A nanobody against the ribonuclease P protein

The target was the protein component of ribonuclease P from Mycoplasmatota, part of the enzyme that trims precursor tRNAs.

Target sequence: MKKRFRVKKSEQIEKIVHTRKMVKNPYFRLYKRENHDLPHFRFAVSVSKKYGKAHERNKVKRQIRAIVAAQTIRKSIDFLIVVSPQTKSLSFAAMQEALCSLLARHNIIEVS

Starting nanobody: EVQLVESGGGLVQAGGSLRLSCVASGITIDDDIMAWYRQPPGNERDWVATIIDDRELYADSVKGRFTVSRDNAKNTLYLQMNSLEPEDTATYYCWDYDAKIWGQGTLVTVSS

Predicted starting complex, target first:
Amino acid sequence: MKKRFRVKKSEQIEKIVHTRKMVKNPYFRLYKRENHDLPHFRFAVSVSKKYGKAHERNKVKRQIRAIVAAQTIRKSIDFLIVVSPQTKSLSFAAMQEALCSLLARHNIIEVS
Amino acid sequence: EVQLVESGGGLVQAGGSLRLSCVASGITIDDDIMAWYRQPPGNERDWVATIIDDRELYADSVKGRFTVSRDNAKNTLYLQMNSLEPEDTATYYCWDYDAKIWGQGTLVTVSS
Repeated sequence: MKKRFRVKKSEQIEKIVHTRKMVKNPYFRLYKRENHDLPHFRFAVSVSKKYGKAHERNKVKRQIRAIVAAQTIRKSIDFLIVVSPQTKSLSFAAMQEALCSLLARHNIIEVS
Repeated sequence: EVQLVESGGGLVQAGGSLRLSCVASGITIDDDIMAWYRQPPGNERDWVATIIDDRELYADSVKGRFTVSRDNAKNTLYLQMNSLEPEDTATYYCWDYDAKIWGQGTLVTVSS
């Protein structure tokens, strides 16, 4: 995943959560913000410390970035994916299904 | 009933330190996105800091001086405020983005 698609600055991440537009399932919470100044999407991933050790948290972040990279994401959207500890029990395929269901429900991916 | 109760405010000299506490009851906050806001006298409520899992986010005006943290065993959010300036004078509020509740506030006054 190219670095220009990642939200890194604290102020930018706070703007996403400040909108309070959230959808969730048992595995993820998903916040989004329209960002009409950008020609593409950006996102950040957050993982609970209860999920596991640092290397386990980094592994799931990489898996989520791979899932997002495979999707057709709408332009001009910033979004934040918050990972529940319950997600640790999922296979990659189940994780992909759970996350993509939310991305569709929050109108982040193009569905067709 | 679900409540957030702030404490630890008071009068402090410029350059001093205070530690604010926000104790949650009726909910567990250890996975929630939590924030500190402040309202200076006669002004609007401003964002100060947010804690999201493995991230701590700060407004530029407080970076390097303030630290947000969480003690899950005590169900408590903290704000350590160092090198306080008169401009930090405000009522400080705890906010839970997931439960969508505010605390009652605690007054911090920084004298020169």

Residues are numbered sequentially along each chain, without an antibody numbering scheme. All structures were computed, and each mutation's effect was inferred from a model's assessment of the interface rather than measured.

The site combined a target helix carrying Ser10, Ile13, Glu14, Val17 and His18 with strands bearing Arg29, Tyr31, Ser46, Leu80 and Val82. Nearby lay Arg20, Ser48, Lys50 and Lys61. The starting nanobody, the first lead, met it with all three binding loops (CDRs) and some framework. Every mutation below was in the nanobody.

1. R55S with Y97I was predicted to weaken binding. In CDR2, Arg55 had touched target Ile13 and hydrogen-bonded to the Val45 backbone, while CDR3's Tyr97 bonded to target Glu14 and lay against Val17. Serine lacks arginine's reach and isoleucine has no hydroxyl, but the mutant could not be placed reliably enough to check either explanation.

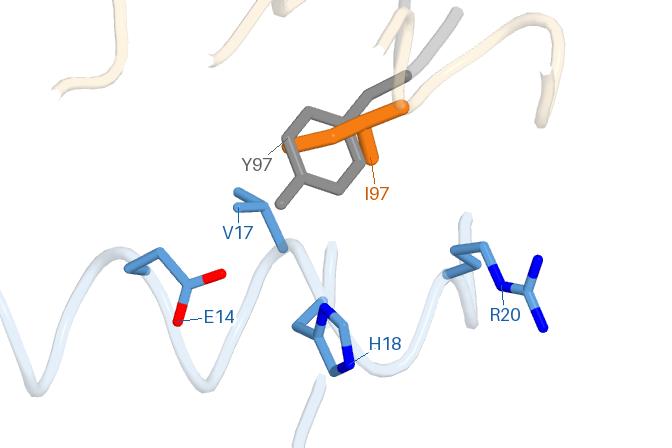
Y97I near target Glu14, Val17 and His18, with the old side chain gray, the new one orange and target residues blue. Here and below, any dashes link polar atoms that lie close in one sampled model; some don't hold up in repeat predictions, and the text doesn't count them.

2. The calculation disfavored I52W with L57Y, both in CDR2. Ile52 had grazed target Ile13, Val17, Ser46 and Leu80, and Leu57 had rested against Ser10 and Ile13. Two aromatic rings may have crowded this space, although their placement was uncertain.

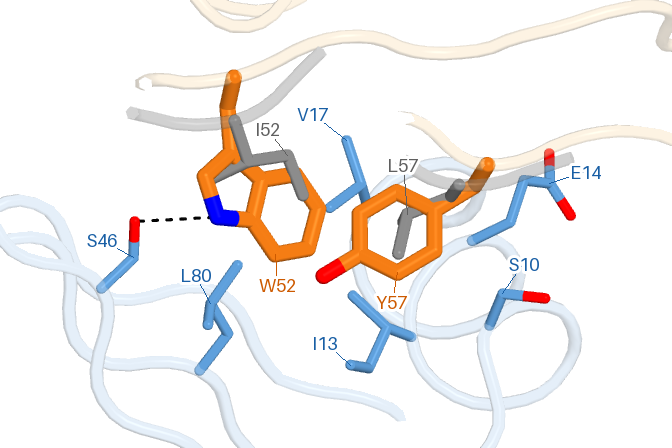
I52W and L57Y near target Ser10, Ile13, Val17 and Leu80.

3. I52T with D53E also weakened predicted binding. CDR2's Asp53 had lain along target Ser46 through Ser48, bonding to the Val47 backbone. Glutamate kept the charge on a longer arm, while threonine brought a hydroxyl into largely oily surroundings. No dependable arrangement emerged to show which mattered.

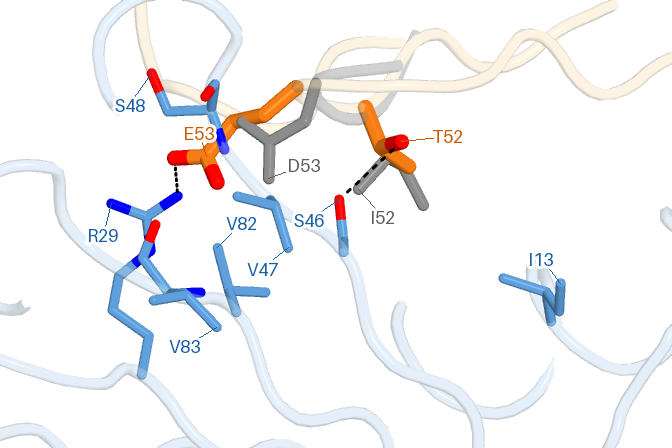
D53E and I52T near target Ile13, Ser46, Val47 and Ser48.

4. I52S with D53T was disfavored. The same two CDR2 positions now held short hydroxyl side chains, giving up nonpolar bulk near target Ile13 and Leu80 and the acid beside Val47. The resulting contacts were unresolved.

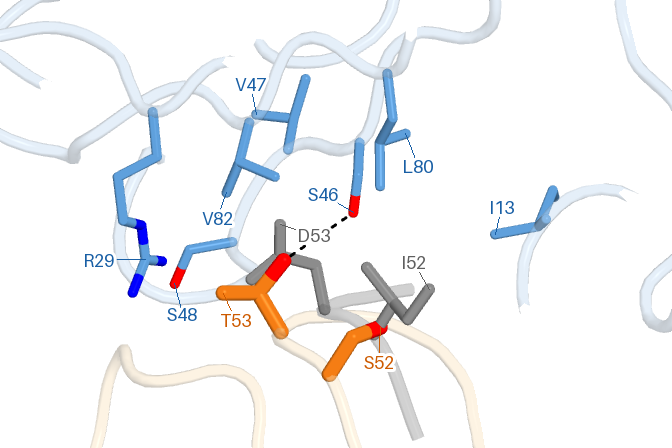
D53T and I52S near target Ile13, Ser46, Val47 and Leu80.

5. Together, I33L, I52L and R55E were predicted to weaken binding. CDR1's Ile33 had leaned on target Tyr31. The leucines only reshaped hydrophobic side chains, whereas glutamate reversed the charge at 55 and cannot donate a hydrogen bond to a backbone carbonyl. That made R55E a plausible culprit, though the model gave no firm structure.

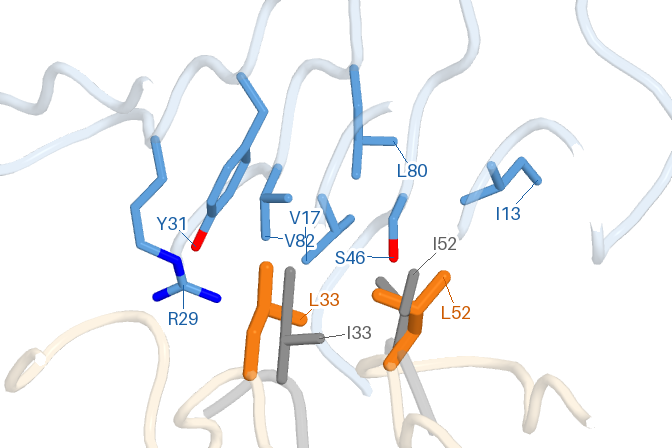
I33L and I52L near target Val17, Tyr31, Leu80 and Val82.

6. The combination D30E, D54Q and K100T was disfavored. Asp30 in CDR1 and Asp54 in CDR2 had formed salt bridges with target Lys50 and Lys61, respectively; CDR3's Lys100 had no consistent partner. Lengthening one acid and neutralizing the other may have disturbed these pairings, but the mutant's position remained uncertain.

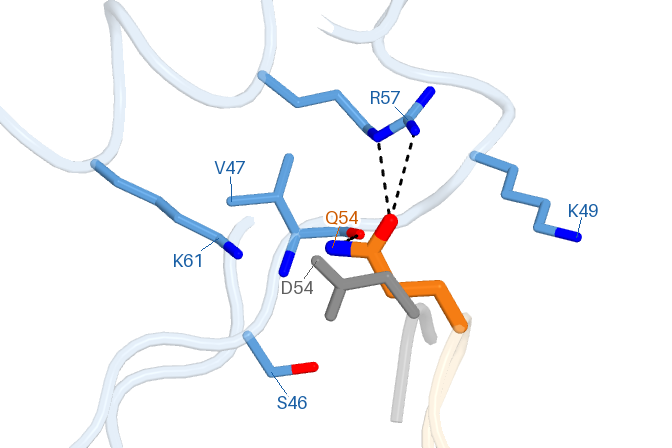
D54Q near target Ser46, Lys49 and Lys61.

7. Predicted binding weakened with I33V, I52V and E56I. Each valine removed a carbon facing the target's hydrophobic patch around Tyr31 and Leu80, perhaps loosening the fit. CDR2's Glu56 had only brushed target Ser10. The model could not settle on a complex.

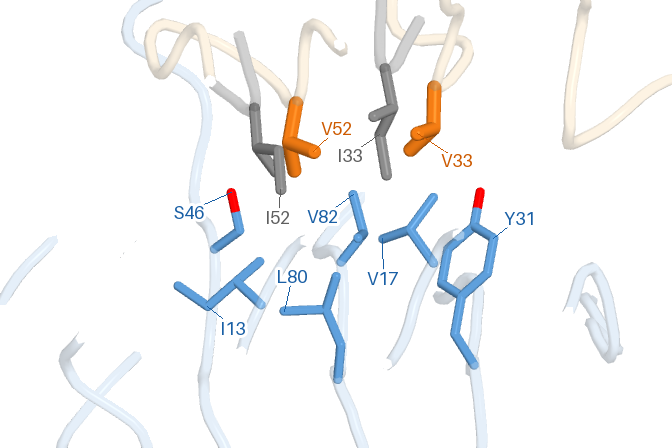
I33V and I52V near target Val17, Tyr31 and Leu80.

8. D32L with Y58L was predicted to strengthen binding and became the current lead. Both sites were peripheral: CDR1's residue 32 lost a faint contact with target Arg29, and CDR2's residue 58 still skimmed Ser10. Elsewhere, nanobody Ile33 gained contact with target Val17, Ile52 with Val82, and Asp53 formed a salt bridge with Arg29. Nanobody Asp31 lost its bridge to Lys50, and Trp47 and Thr50 their hydrogen bonds to Glu14. Any benefit seemed indirect, perhaps a reseating of the loops.

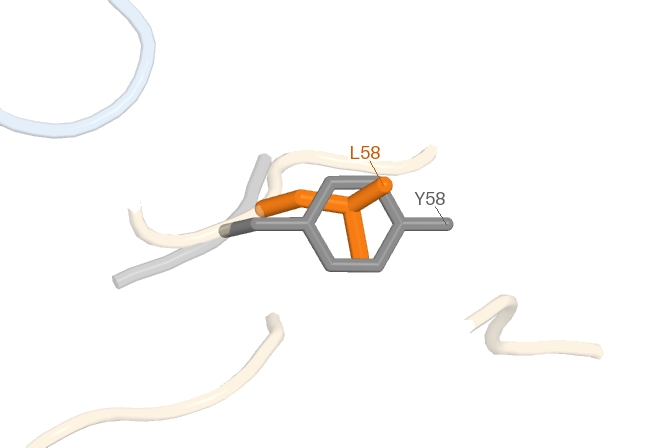
Y58L, with no target residue close enough to be drawn.

9. D30N with L57R was strongly disfavored against the new lead. Asp30 had no persistent contact in that lead, but Leu57 still met target Ser10 and Ile13. A long, charged arginine probably suited that partly nonpolar helix face poorly, although no trustworthy complex was obtained.

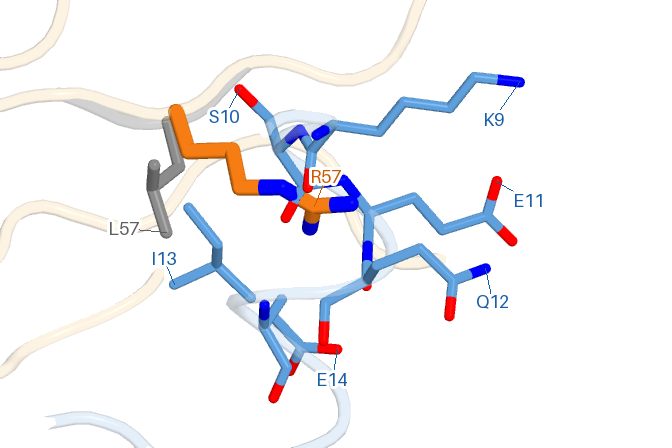
L57R laid onto the earlier design's pose, near target Lys9, Ser10 and Ile13.

10. D31Y with R55H was predicted to weaken binding greatly. CDR1's Asp31 had made a backbone hydrogen bond to target Arg29, while Arg55 only lightly met Ile13, Val45 and Ser46. The rings may have fitted badly, but these sparse contacts and an unresolved mutant left the large loss unexplained.

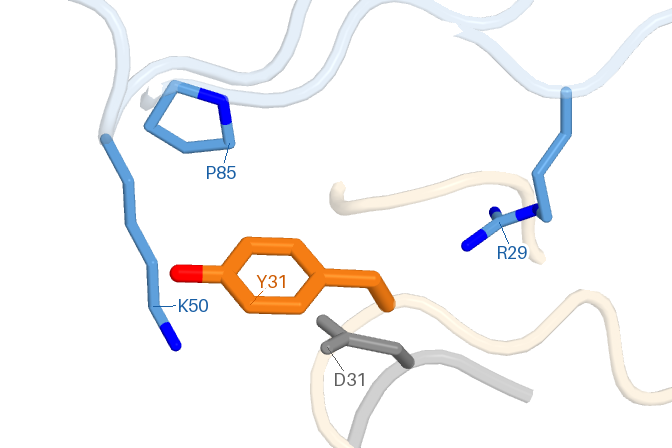
D31Y near target Arg29, Lys50 and Pro85.

11. The calculation strongly favored D53P with E56T, which became the current lead. Residue 53 traded its salt bridge with target Arg29 and contact with Ser48 for a nonpolar contact with Val82. Neither residue at 56 engaged the target consistently. Nanobody Asp31 gained a hydrogen bond to target Ser48 and Asp54 one to Ser46, though Asp54 lost its bond to the Lys49 backbone. Proline restricts backbone rotation and may have held CDR2 in a useful shape, but its contribution was not isolated.

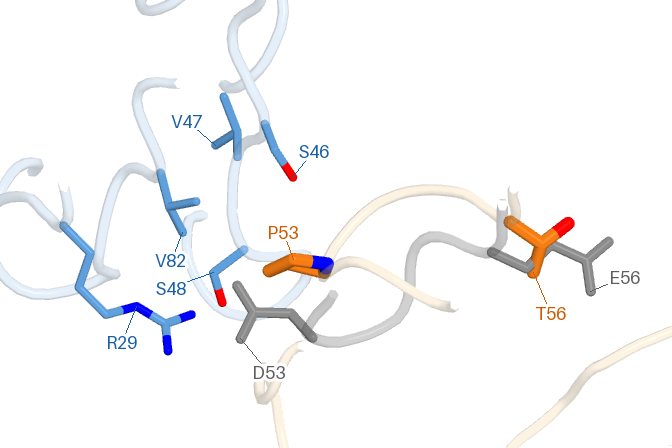
D53P and E56T near target Arg29, Ser46, Ser48 and Val82.

12. P53I with Y97K sharply weakened predicted binding. Pro53 had touched target Val82, and Tyr97 had covered Glu14, Val17 and His18 while bonding to Glu14. Isoleucine kept the hydrophobicity without proline's constraint. Lysine could in principle pair with Glu14, but would also bring positive charge near target Arg20. The new geometry was undetermined.

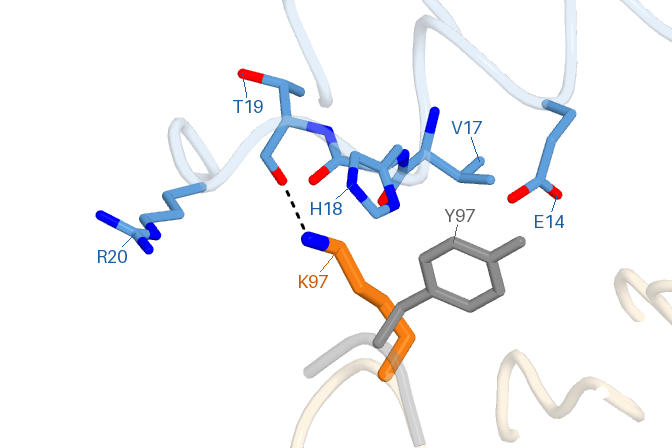
Y97K near target Glu14, Val17, His18 and Arg20.

13. D30Y with D54N was heavily disfavored. In the current lead, Asp30 again paired with target Lys50, and Asp54 bonded to Ser46 and paired with Lys61. Tyr30 instead lay against Lys50, hydrogen-bonding to its backbone and to Ser48, while Asn54 touched Lys49. Nanobody Arg55 also exchanged its backbone partner, target Val45, for Lys8. The new neutral contacts apparently could not replace the salt bridges.

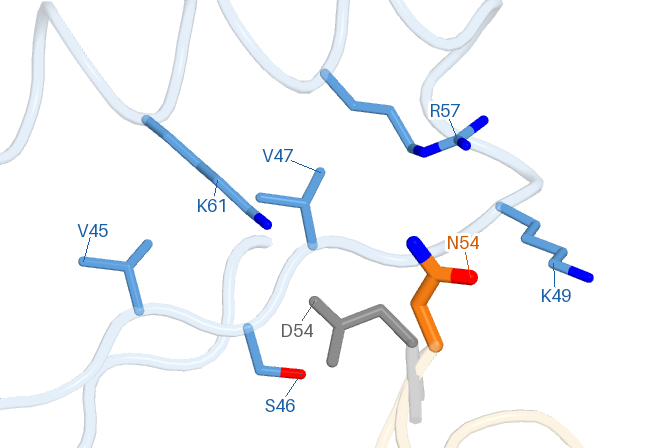
D54N near target Ser46, Lys49 and Lys61.

14. I52L, Y97A and I101L together were predicted to strengthen binding, and this mutant became the current lead. Leu52 only grazed target Ile13 and Ser46, and CDR3's Leu101 newly brushed Arg20. Ala97 gave up tyrosine's hydrogen bond and close fit, but nanobody Tyr37 now pressed against target Glu14 and His18, and Trp95 against Val17. Removing the ring may have let these neighbors approach the helix, something the larger isoleucine and lysine might not have allowed.

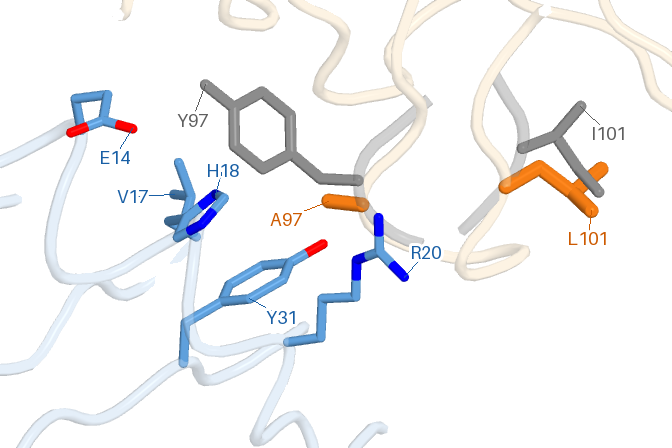
Y97A and I101L near target Glu14, Val17, His18 and Arg20.

15. A large predicted weakening followed L32Y, R55F and K100Y. Tyr32, like leucine, scarcely reached target Arg29. Phe55 contacted Ile13 and Ser46 but lost the bond to the Val45 backbone. Tyr100 kept lysine's contact with target Arg20 without its backbone hydrogen bond, and nanobody Trp95 lost Arg20. These losses apparently outweighed removing Arg55's positive charge from beside target Lys61.

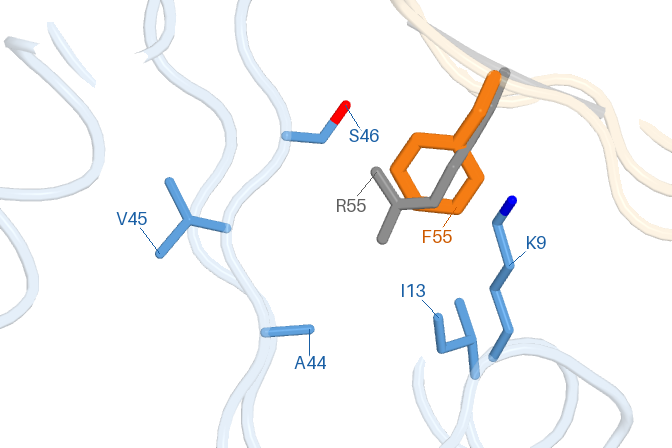
R55F near target Ile13, Val45 and Ser46.

16. D30Q with L52E was strongly disfavored. Glutamine removed the charge that paired with target Lys50, and glutamate put a charge where Leu52 had sat near Ile13 and Ser46. Shielding an unpaired acid from water is costly, though no reliable structure showed whether that happened.

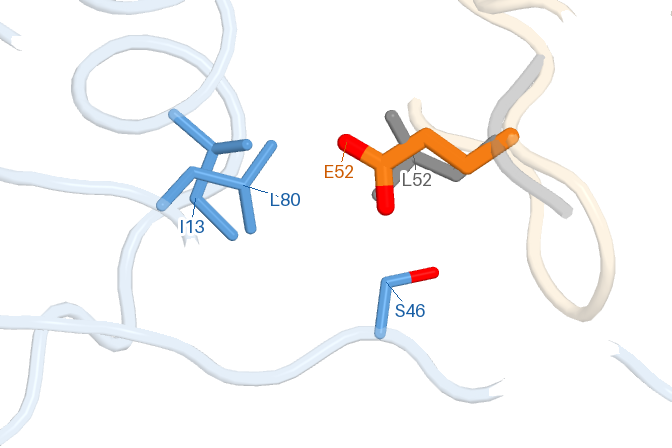
L52E laid onto the earlier design's pose, near target Ile13, Ser46 and Leu80.

17. L32A, I33L and L101I left predicted binding essentially unchanged, so the current lead was kept. Ala32 still just reached target Arg29. Leu33 retained Val17 and Tyr31 and added Val82, and Ile101 made a backbone hydrogen bond to Arg20, while nanobody Trp102 lost contact with target His18. These positions seemed to tolerate modest hydrophobic exchanges.

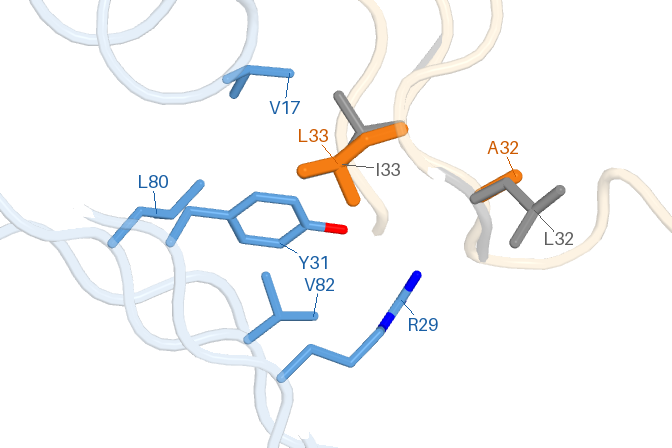
I33L and L32A near target Val17, Arg29, Tyr31 and Val82.

18. D31I with I33K was predicted to weaken binding severely. Asp31 had hydrogen-bonded to target Arg29 and Ser48, and Ile33 had nestled against Val17 and Tyr31. Putting an oily side chain at the polar site and a charge at the oily one probably mismatched both, although the mutant's placement was unreliable.

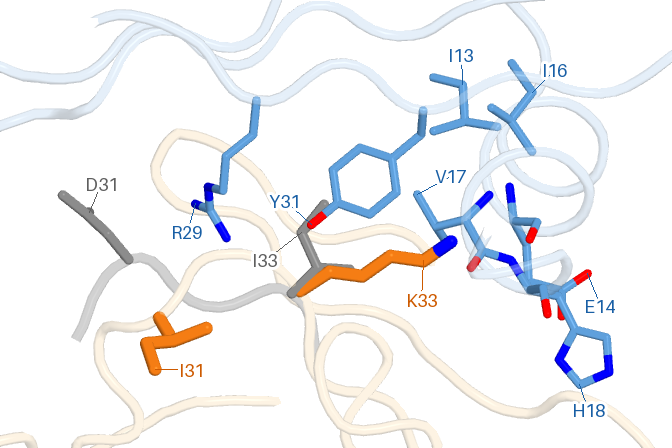
D31I and I33K laid onto the earlier design's pose, near target Val17, Arg29 and Tyr31.

19. The calculation strongly disfavored D31W with K100R. Trp31 spread across target Arg29 and Val82 through Pro85 but lost aspartate's hydrogen bonds. Arg100 shifted from target Arg20 to Met22, bonding to its backbone. Framework Tyr37 lost its hold on target Glu14, and Trp47 on Ser10, suggesting that the added bulk disturbed the fit along the helix.

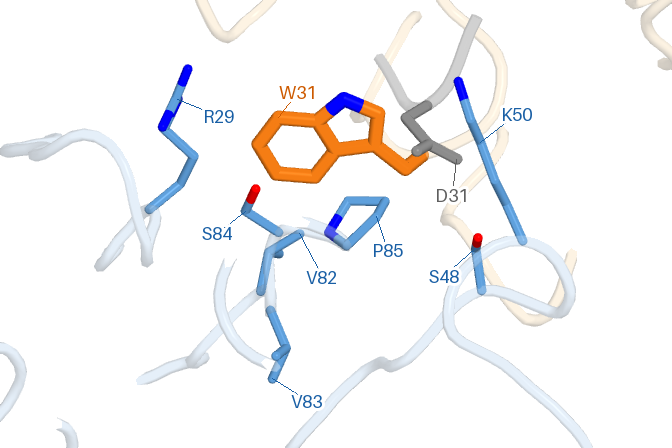
D31W near target Arg29, Ser48, Val82 and Pro85.

The best design was mutant 14, carrying D32L, I52L, D53P, E56T, Y58L, Y97A and I101L. The calculation favored it strongly over the start and modelled its interface with confidence.

Final nanobody: EVQLVESGGGLVQAGGSLRLSCVASGITIDDLIMAWYRQPPGNERDWVATILPDRTLLADSVKGRFTVSRDNAKNTLYLQMNSLEPEDTATYYCWDADAKLWGQGTLVTVSS

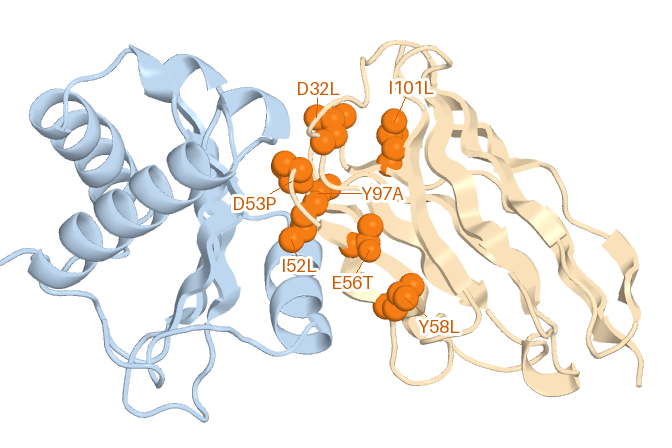
The final complex, with the target pale blue, the nanobody pale orange and side chains that differ from the start as orange spheres.

The predictions favored a binder with short acids facing the target's basic and polar residues: Asp30 for target Lys50, Asp31 for Ser48, Asp54 for Ser46 and Lys61, and Asp98 for Arg29 and Tyr31. They favored aliphatic side chains at nanobody positions 33, 52 and 57, facing the patch around target Ile13, Val17 and Tyr31. Nanobody Tyr37, Trp47, Trp95 and Trp102 covered the target helix, while Arg55 bonded to the target's Val45 backbone and Lys100 to Arg20. Proline at 53 and alanine at 97 each belonged to a favored combination.

Changes to avoid, by the same predictions, were neutralizing the acids at 30 and 54, adding hydrophobic bulk at 31, placing charges at 33, 52 or 57, and replacing Arg55 or Lys100. Because every mutant combined mutations, and many gave no reliable structure, these preferences remained inferences about individual positions.